Side-chain swaps in a minibinder against a bacterial PAS domain

The target is a bacterial protein containing a PAS fold-4 domain, and the sequence used here may be just one domain of the whole protein.

Target sequence: MVDEVTLRAVLDSLPEEIVLVGPDHVIRYMNRFAKEQYAKEGGEALVGRSIFDCHNERSCALIREAWARLVAGEDETLMSENEKRRLYLRAVRDPQGRLLGYYEWYERLTPRGQPPASPEGGPKAL

The site draws on helices, strands and loops. Target helices supply Tyr38, Glu41, Leu46, Cys54, Arg58, Ser59, Leu62 and Ile63. The strands add Ile27, Met79, Ser80, Asn82, Arg85, Leu87, Glu104 and Tyr106, while Glu17, His55, Asn56, Glu83 and Lys84 lie in loops.

The binder is a helical minibinder of 85 residues.

Starting design: SERRRRELLEALRELARELYEGIDDPSFAVFAAIRSFADAVERFLEEGIAPVIRAQRRLAEFSSSIERRIRRFLREHGLSFSQVR

Computed backbone of the complex, before any changes:
């Protein structure tokens, strides 16, 4: 059985941002990576803010549409895509399937012609 | 000159507004980066162009449309990324 301290440490050790948003669209949690990544924008102080305060009207509409698909039962919905990445919203559910919130998930796209990562110089090697 | 710097400030404000309104990526990260860019723009008369150029580099990483808009702005105003360290 893993305890809460260890679970939080796993999230804080991820080399990716986790920003958990509740069903009221308020930021509820940011892991260490996210707090450091957004330090200039407020870092931990962003917790408790509505994500709609940070977005324009069109983007708020896209978030609401994606949220409605999660409410309808999808676990992941594509919100946007460009040449550099795909942006998804992903559901967070309890064991009974109740929707507790969501987070953004990014898929970076390899630019055309970029060689695959090598073992010696793989991405994120530091 | 002071007149030229004020004219550039107003152009930078227009760029920030255009980026905010024209975003094709509704992610939290992109909007956070635009807010940081707008903050650097508002300090332009005090701190100069280098912080603004550094802030826009983060934005260009998210979208080719943002990158193209910024490159057009730099060309229109005779600015270069090579002036930033």
């Amino acid at each position: 059985m893993v305890d809460e301290v260890t679970l939080r440490a796993v999230l804080d050790s991820l080399p990716e941002e986790i920003v958990l948003v509740g069903p009221d669209h308020v930021i509820r949690y940011m892991n260490r990576f996210a707090k450091e990544q957004y330090a200039k924008e407020g870092g931990e102080a962003l917790v408790g803010r509505s994500i709609f305060d940070c977005h324009n009207e069109r983007s708020c509409a896209l978030i609401r549409e994606a949220w409605a698909r999660l409410v309808a039962g999808e676990d992941e919905t594509l919100m946007s895509e460009n040449e550099k990445r795909r942006l998804y919203l992903r559901a967070v559910r309890d064991p009974q399937g109740r929707l507790l919130g969501y987070y953004e998930w990014y898929e970076r796209l390899t630019p055309r012609g970029q060689p695959p990562a090598s073992p010696e110089g793989g991405p994120k090697a530091l | 000159s002071e007149r030229r710097r004020r004219e550039l400030l107003e152009a930078l404000r227009e760029l920030a507004r255009e980026l905010y309104e024209g975003i094709d990526d509704p992610s939290f990260a992109v909007f956070a980066a635009i807010r940081s860019f707008a903050d650097a723009v508002e300090r332009f008369l005090e701190e100069g162009i280098a912080p603004v150029i550094r802030a826009q580099r983060r934005l260009a990483e998210f979208s080719s449309s943002i990158e193209r808009r910024i490159r057009r702005f730099l060309r229109e105003h005779g600015l270069s990324f090579s002036q930033v360290r």

All structures and binding effects described here come from computer models, and none should be taken as an experimental measurement. Every swap is made in the binder. Each variant is built from and compared with the parent, meaning the best design up to that point.

What happens with Y20E? Tyr20, in the binder's first helix, lies against target His55 and Asn56. Its side chain hydrogen-bonds to the backbone of His55, and its own backbone bonds to Asn56.

Result: The swap is predicted to impair binding. Glu20 makes no lasting contact with the target. Glutamate probably lacks both the broad ring needed to cover this loop and a hydroxyl to bond with its backbone.

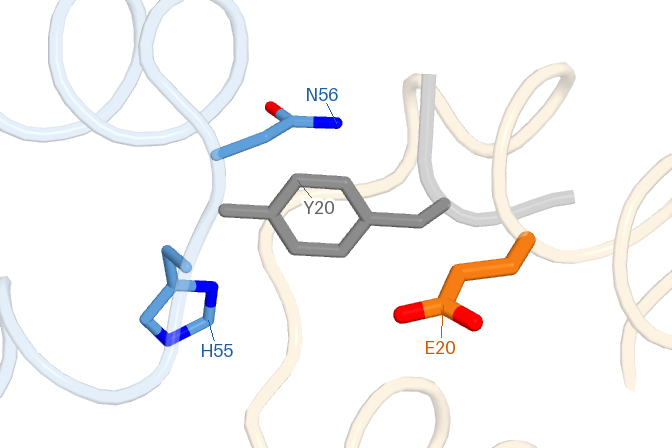
Y20E beside target His55 and Asn56, with the old side chain in gray, the new one in orange and target residues in blue. Here and below, any dashes link polar atoms that lie close in one sampled model; the text goes by what most predictions agree on, which may be fewer bonds.

How does F31I fare? Phe31, in the binder's second helix, rests on target Cys54, His55, Asn56 and Ser59.

Result: This change is predicted to be harmful. Ile31 reaches only His55, and the salt bridge from binder Arg58 to target Glu41 disappears. Isoleucine is hydrophobic too, but its shorter, branched shape seems unable to span the surface that a flat ring covers.

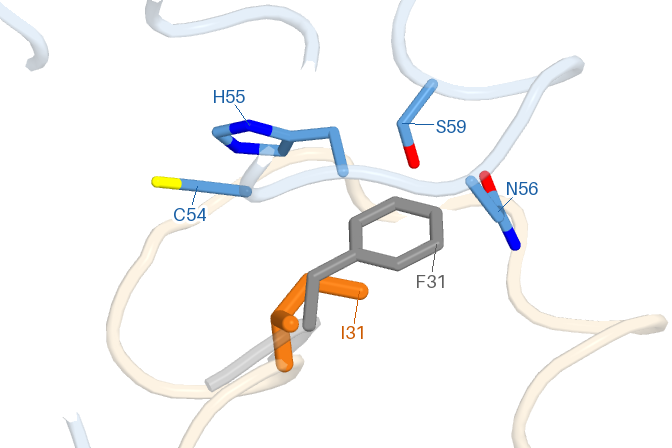
F31I with target Cys54, His55, Asn56 and Ser59.

What follows when P26F and F28I are made together? Pro26, in the loop before the second helix, nestles against target Ser59, Leu62, Met79 and Leu87, with a backbone hydrogen bond to His55. Phe28, in that helix, touches target Ile27, Tyr38, Leu46 and Cys54, and its backbone bonds to Glu104.

Result: The pair is predicted to impair binding severely, and the model finds no reliable placement for the binder. A bulky ring may crowd the proline's niche while isoleucine underfills the phenylalanine's, but this variant cannot separate the two effects.

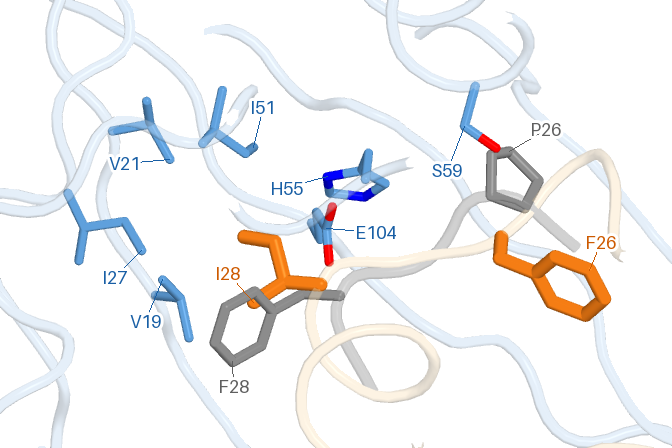
P26F and F28I among target residues including Ile27, Ile51, His55, Ser59 and Glu104.

What does A32P do? Ala32 sits in the second helix, its methyl group against target Tyr38 and Glu41.

Result: Proline here is predicted to be harmful, and the docking becomes too uncertain to assign contacts. Proline has no backbone NH to donate to a helical hydrogen bond, so it may distort the stretch that presents binder Phe28 and Phe31.

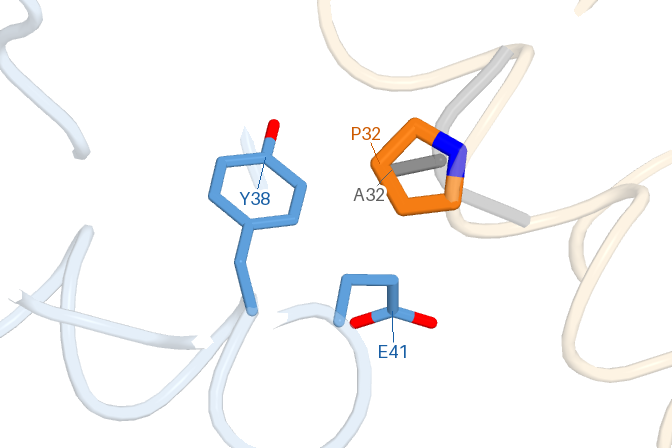
A32P next to target Tyr38 and Glu41.

What about R58V with E67Q? Binder Arg58, in the third helix, forms a salt bridge with target Glu41. Binder Glu67, in the fourth, forms one with target Lys84.

Result: Together the swaps are predicted to impair binding, leaving no trustworthy model of the complex. Both new side chains are neutral, so lost charge pairing is a plausible cause, although neither swap can be blamed individually.

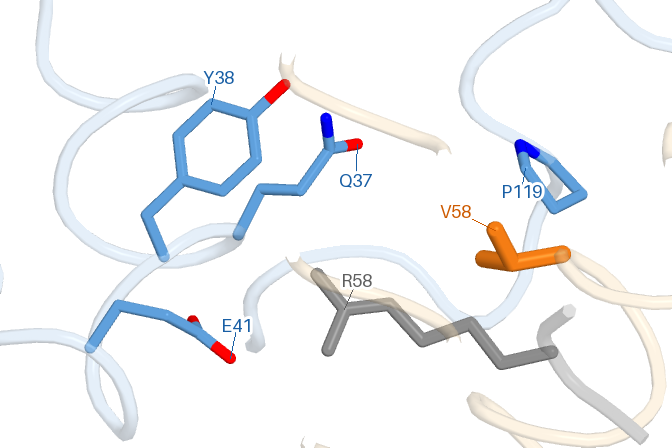
R58V near target Gln37, Tyr38 and Glu41.

What comes of F28Y? It adds a hydroxyl to the ring that lies among target Ile27, Tyr38, Leu46 and Cys54.

Result: The added hydroxyl is predicted to be harmful. Tyr28 keeps Tyr38, Leu46, Cys54 and the backbone bond to Glu104, but trades Ile27 for Ile51. Binder Arg58 also loses its bridge to target Glu41. The ring appears to shift, perhaps because a polar tip fits poorly in this largely nonpolar pocket.

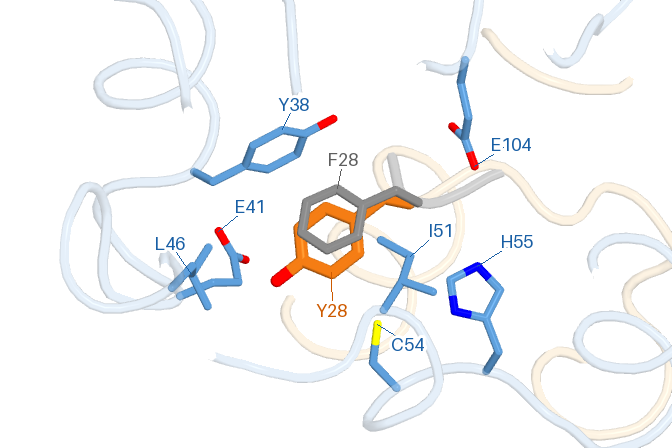
F28Y with target Tyr38, Leu46, Ile51, Cys54 and Glu104 among its neighbors.

Where does I23T lead? Ile23 lies in the loop after the first helix and meets the target through a backbone hydrogen bond to target Arg58.

Result: Threonine is predicted to improve binding, and this variant becomes the parent. Thr23 keeps that bond and adds a backbone bond to target Asn56. Since these contacts use the main chain, the smaller, more polar residue probably helps by letting the loop settle against the target.

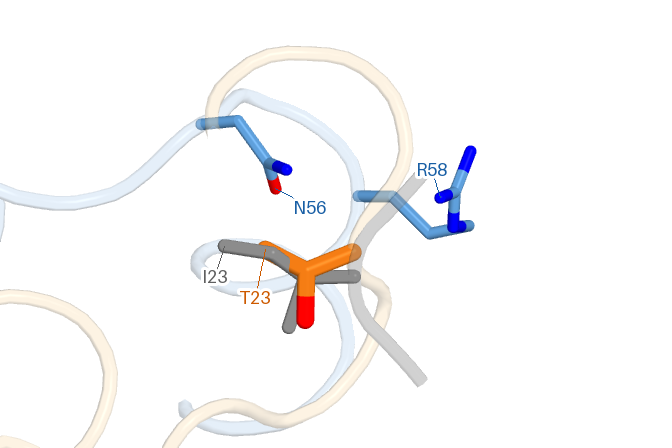
I23T beside target Asn56 and Arg58.

How does the new parent respond to D25N? Asp25, in the same loop, makes a salt bridge with target Arg85 and a backbone hydrogen bond to target Ser59.

Result: Removing the charge is predicted to impair binding. Asn25 only grazes target Ser59, Ser80, Leu87 and Tyr106. Binder Ser27 switches its hydrogen bond from Arg85 to Tyr106, while binder Glu61 gains a backbone bond to Arg85 and binder Phe62 meets Tyr106. Asparagine is about the size of aspartate, which suggests that the negative charge matters and that the rearrangements cannot replace it.

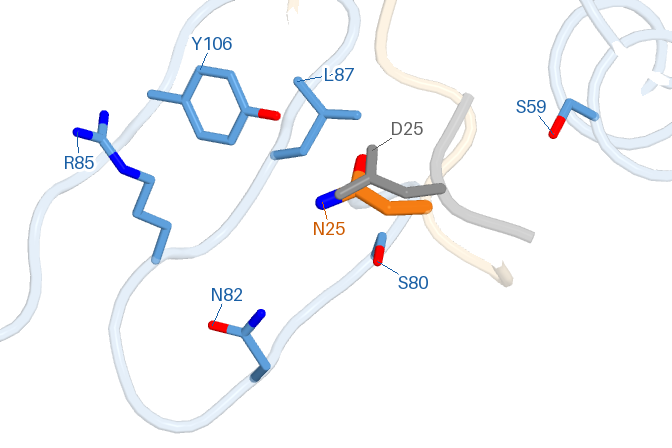
D25N with target Ser59, Ser80, Asn82, Arg85, Leu87 and Tyr106.

What is the effect of F31D? This puts a carboxylate in place of the ring covering target Cys54, His55, Asn56 and Ser59.

Result: The swap is predicted to be very harmful, and the binder no longer docks convincingly. Isoleucine at least kept a nonpolar surface here. Aspartate gives up that surface and would bring a charge into a packed region, which may explain the larger loss.

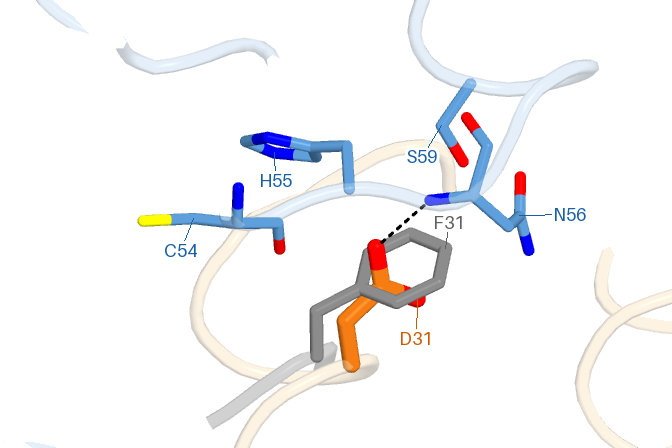
F31D against target Cys54, His55, Asn56 and Ser59.

What should we expect from R43N? Binder Arg43, farther along the second helix, has no persistent contact with the target.

Result: Asparagine is predicted to be helpful and is carried forward with Thr23. Asn43 does not touch the target either, yet the interface shifts. Binder Ser27 leaves target Arg85 and Leu87 to bond with Tyr106, binder Phe28 gains Cys54 and loses Leu46, and the backbone of binder Glu61 bonds to target Lys84. The effect is presumably indirect, and these exchanges do not clearly explain it.

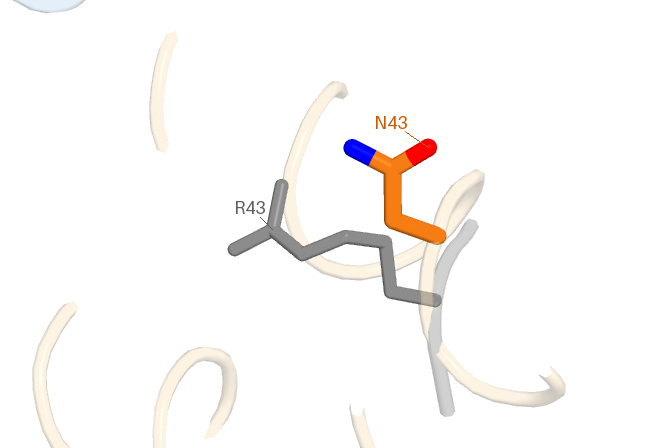
R43N, with no target residue near enough to be drawn.

How about I34L? Ile34 also belongs to the second helix and makes no regular contact with the target.

Result: Leucine is predicted to impair binding, although it too stays off the target. Binder Ser27 and Phe28 recover their contacts with target Leu87 and Leu46, respectively, and binder Tyr20 gains a bond to the backbone of Asn56. However, binder Glu61 and Ser64 lose their backbone bonds to target Lys84 and Glu83. Different branching may alter how the binder's helices pack together.

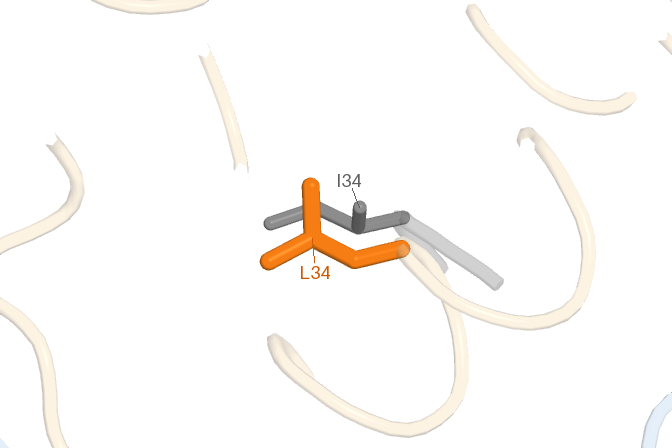
I34L, with no target residue within drawing range.

What happens when F31D is paired with D39E? Phe31 is the ring on target Cys54, His55, Asn56 and Ser59, whereas Asp39, in the same helix, has no stable target contact.

Result: The combination is predicted to impair binding greatly, with no dependable docked structure. F31D alone did the same in an earlier parent, so it is probably sufficient to explain the loss. D39E brings no evident rescue, and its own effect remains unknown.

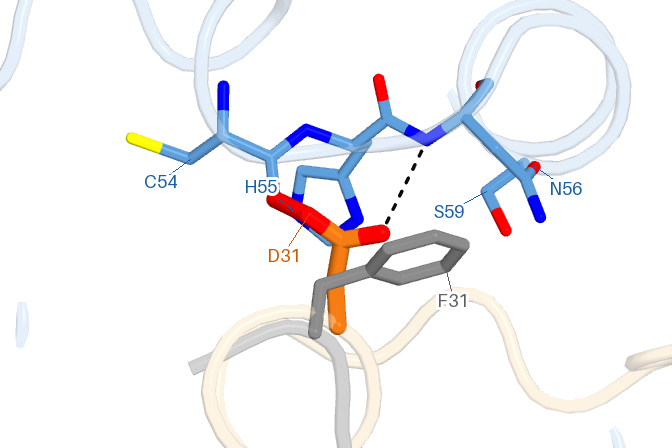
F31D, from the variant that also carries D39E, with target Cys54, His55, Asn56 and Ser59.

What does S63D bring? Ser63, in the loop between the binder's third and fourth helices, rests against target Asn82.

Result: The swap is predicted to be harmless but gives no clear gain, so the parent stays. Asp63 only brushes Asn82, while binder Ala60 gains a backbone bond to target Lys84. These small changes may offset each other.

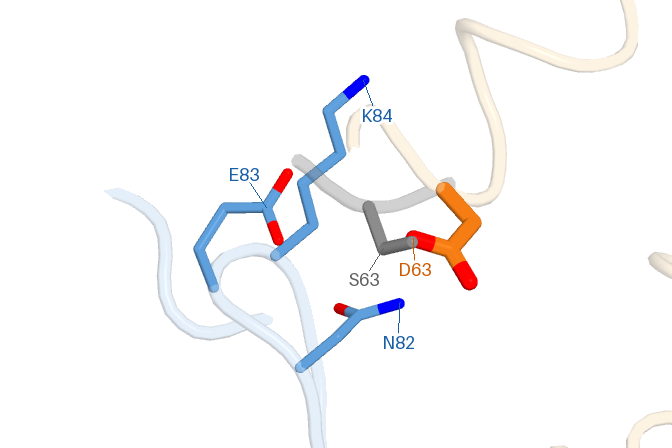
S63D near target Asn82, Glu83 and Lys84.

And S65E? Ser65, near the start of the fourth helix, holds no contact with the target.

Result: Predicted binding is essentially unchanged, and the swap is not kept. Glu65 finds no target partner, so its charge probably just faces solvent.

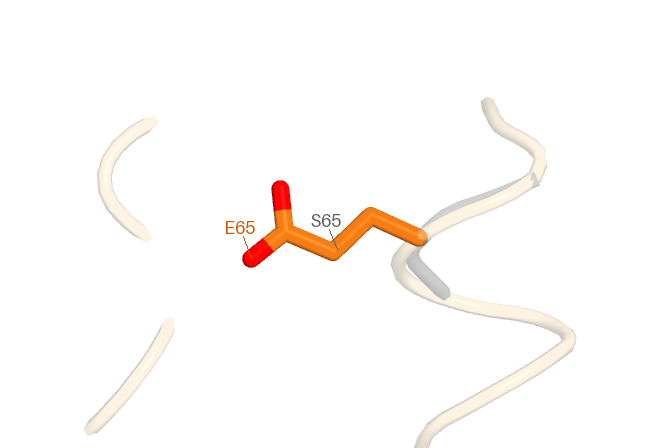
S65E, with no target residue close enough to show.

How do V30L and Q56M fare together? Val30, in the second helix, makes only glancing contact with target Arg85. Gln56, in the third, has no consistent target contact.

Result: The pair is predicted to improve binding, and both swaps join the parent. Neither Leu30 nor Met56 keeps a contact with the target. Extra nonpolar surface might steady the binder's own fold, but the interface offers no explanation, and the credit cannot be assigned to either swap.

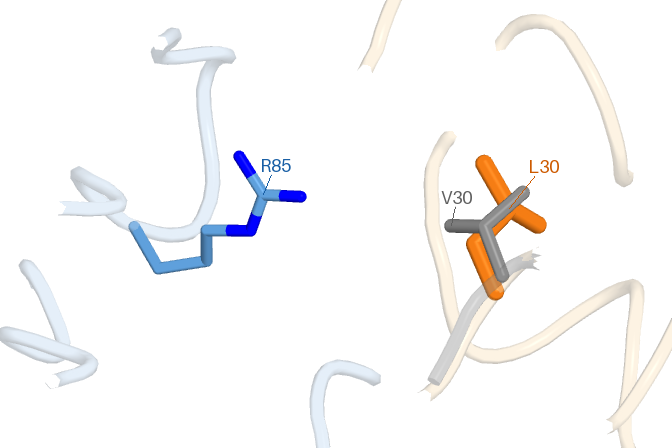
V30L near target Arg85.

What does S65E do in this new parent? Ser65 still has no target partner.

Result: Once more the swap is predicted to be harmless, without enough benefit to be adopted. Glu65 stays clear of the target, consistent with a position that has little bearing on the interface.

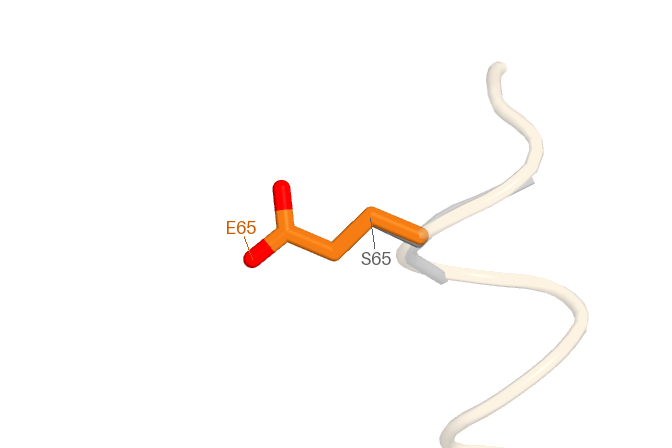
S65E in the updated parent, with no target residue in the close-up.

What about P26M? In this parent, Pro26 fits against target Ser59, Leu62, Ile63, Met79 and Leu87, with its backbone bonded to His55.

Result: Methionine is predicted to be highly harmful. Met26 retains the backbone bond and the contacts with Ser59, Leu62 and Met79, but loses Ile63 and Leu87 while picking up Ser80. Binder Ser27 now touches Leu87. Proline probably both fills this niche compactly and stiffens the loop, which would also fit the loss in the variant containing P26F.

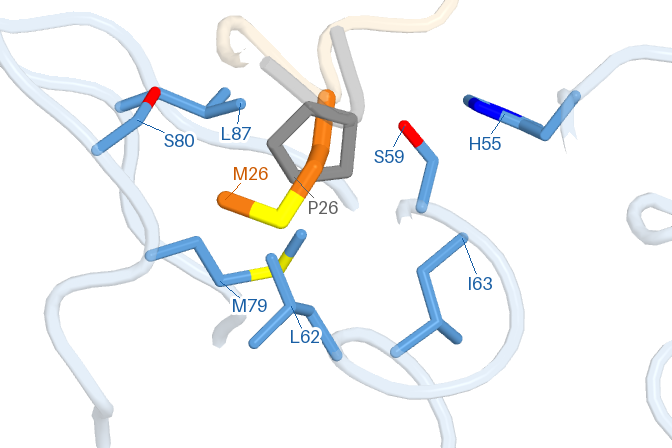
P26M with target His55, Ser59, Leu62, Ile63, Met79, Ser80 and Leu87.

What comes of A29T with A32S? Both alanines are in the second helix. Ala29 lies against target Tyr38, and Ala32 against Tyr38 and Glu41.

Result: These swaps are predicted to impair binding and are left behind. Thr29 forms hydrogen bonds to target Glu17 and Tyr38, and Ser32 keeps the alanine's contacts. The new bonds may not repay the cost of stripping water from the hydroxyls, and both residues favor a helix less than alanine does. Which swap matters more is unresolved.

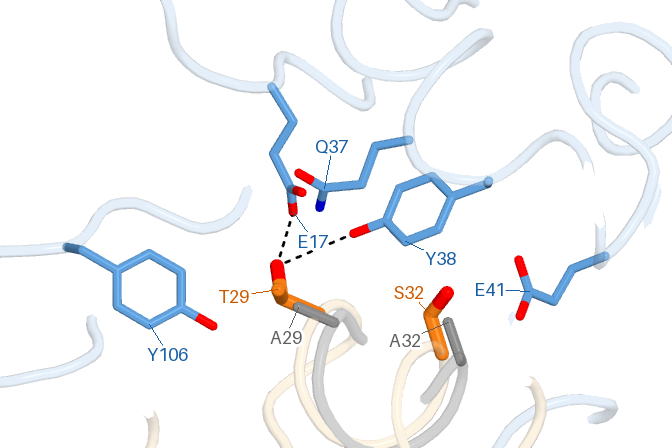
A29T and A32S with target Glu17, Gln37, Tyr38, Glu41 and Tyr106.

The best design overall carries I23T, V30L, R43N and Q56M. It is predicted to bind far better than the starting design, and its interface is modelled with confidence.

Final design: SERRRRELLEALRELARELYEGTDDPSFALFAAIRSFADAVENFLEEGIAPVIRAMRRLAEFSSSIERRIRRFLREHGLSFSQVR

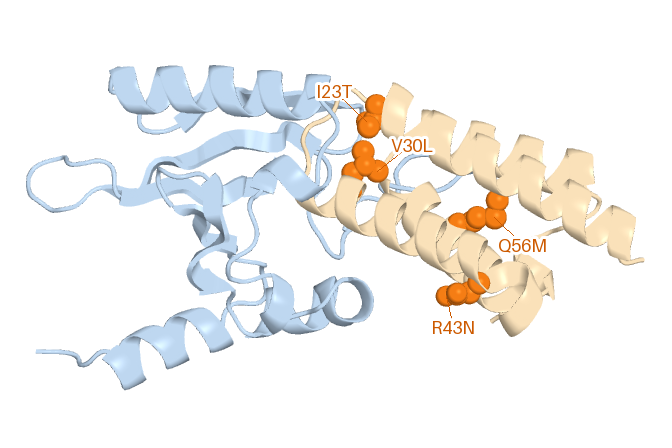
The whole final complex, with the target in pale blue, the binder in pale orange and the side chains that differ from the start as orange spheres.

What, then, does this target want from a binder? The predictions favor a compact proline at binder position 26, against target Leu62, Ile63, Met79 and Leu87. They favor phenylalanine at 28, among target Ile27, Tyr38 and Cys54, and aromatic cover for the target's Cys54 to Ser59 stretch from binder Tyr20 and Phe31. Small alanines at 29 and 32 suit the face of target Tyr38.

Around that core, the models favor a negative charge at binder position 25 for target Arg85, and threonine at 23, whose backbone bonds to target Asn56. The final model also pairs binder Asp24 with target Arg58 and binder Arg58 with target Glu41, and uses the backbone of binder residues 61, 62 and 64 to hold the target's Asn82 to Lys84 segment. Positions 63 and 65 tolerate the acidic residues tried, while the predicted gains from Asn43 and the Leu30 and Met56 pair show that residues off the interface deserve attention.

The predictions argue against replacing the rings at 20 and 31 with smaller or acidic side chains, adding a hydroxyl at 28, enlarging 26, neutralizing 25 or putting proline at 32. They also disfavor leucine at 34, making both small alanines polar, and removing the charges at binder positions 58 and 67 together.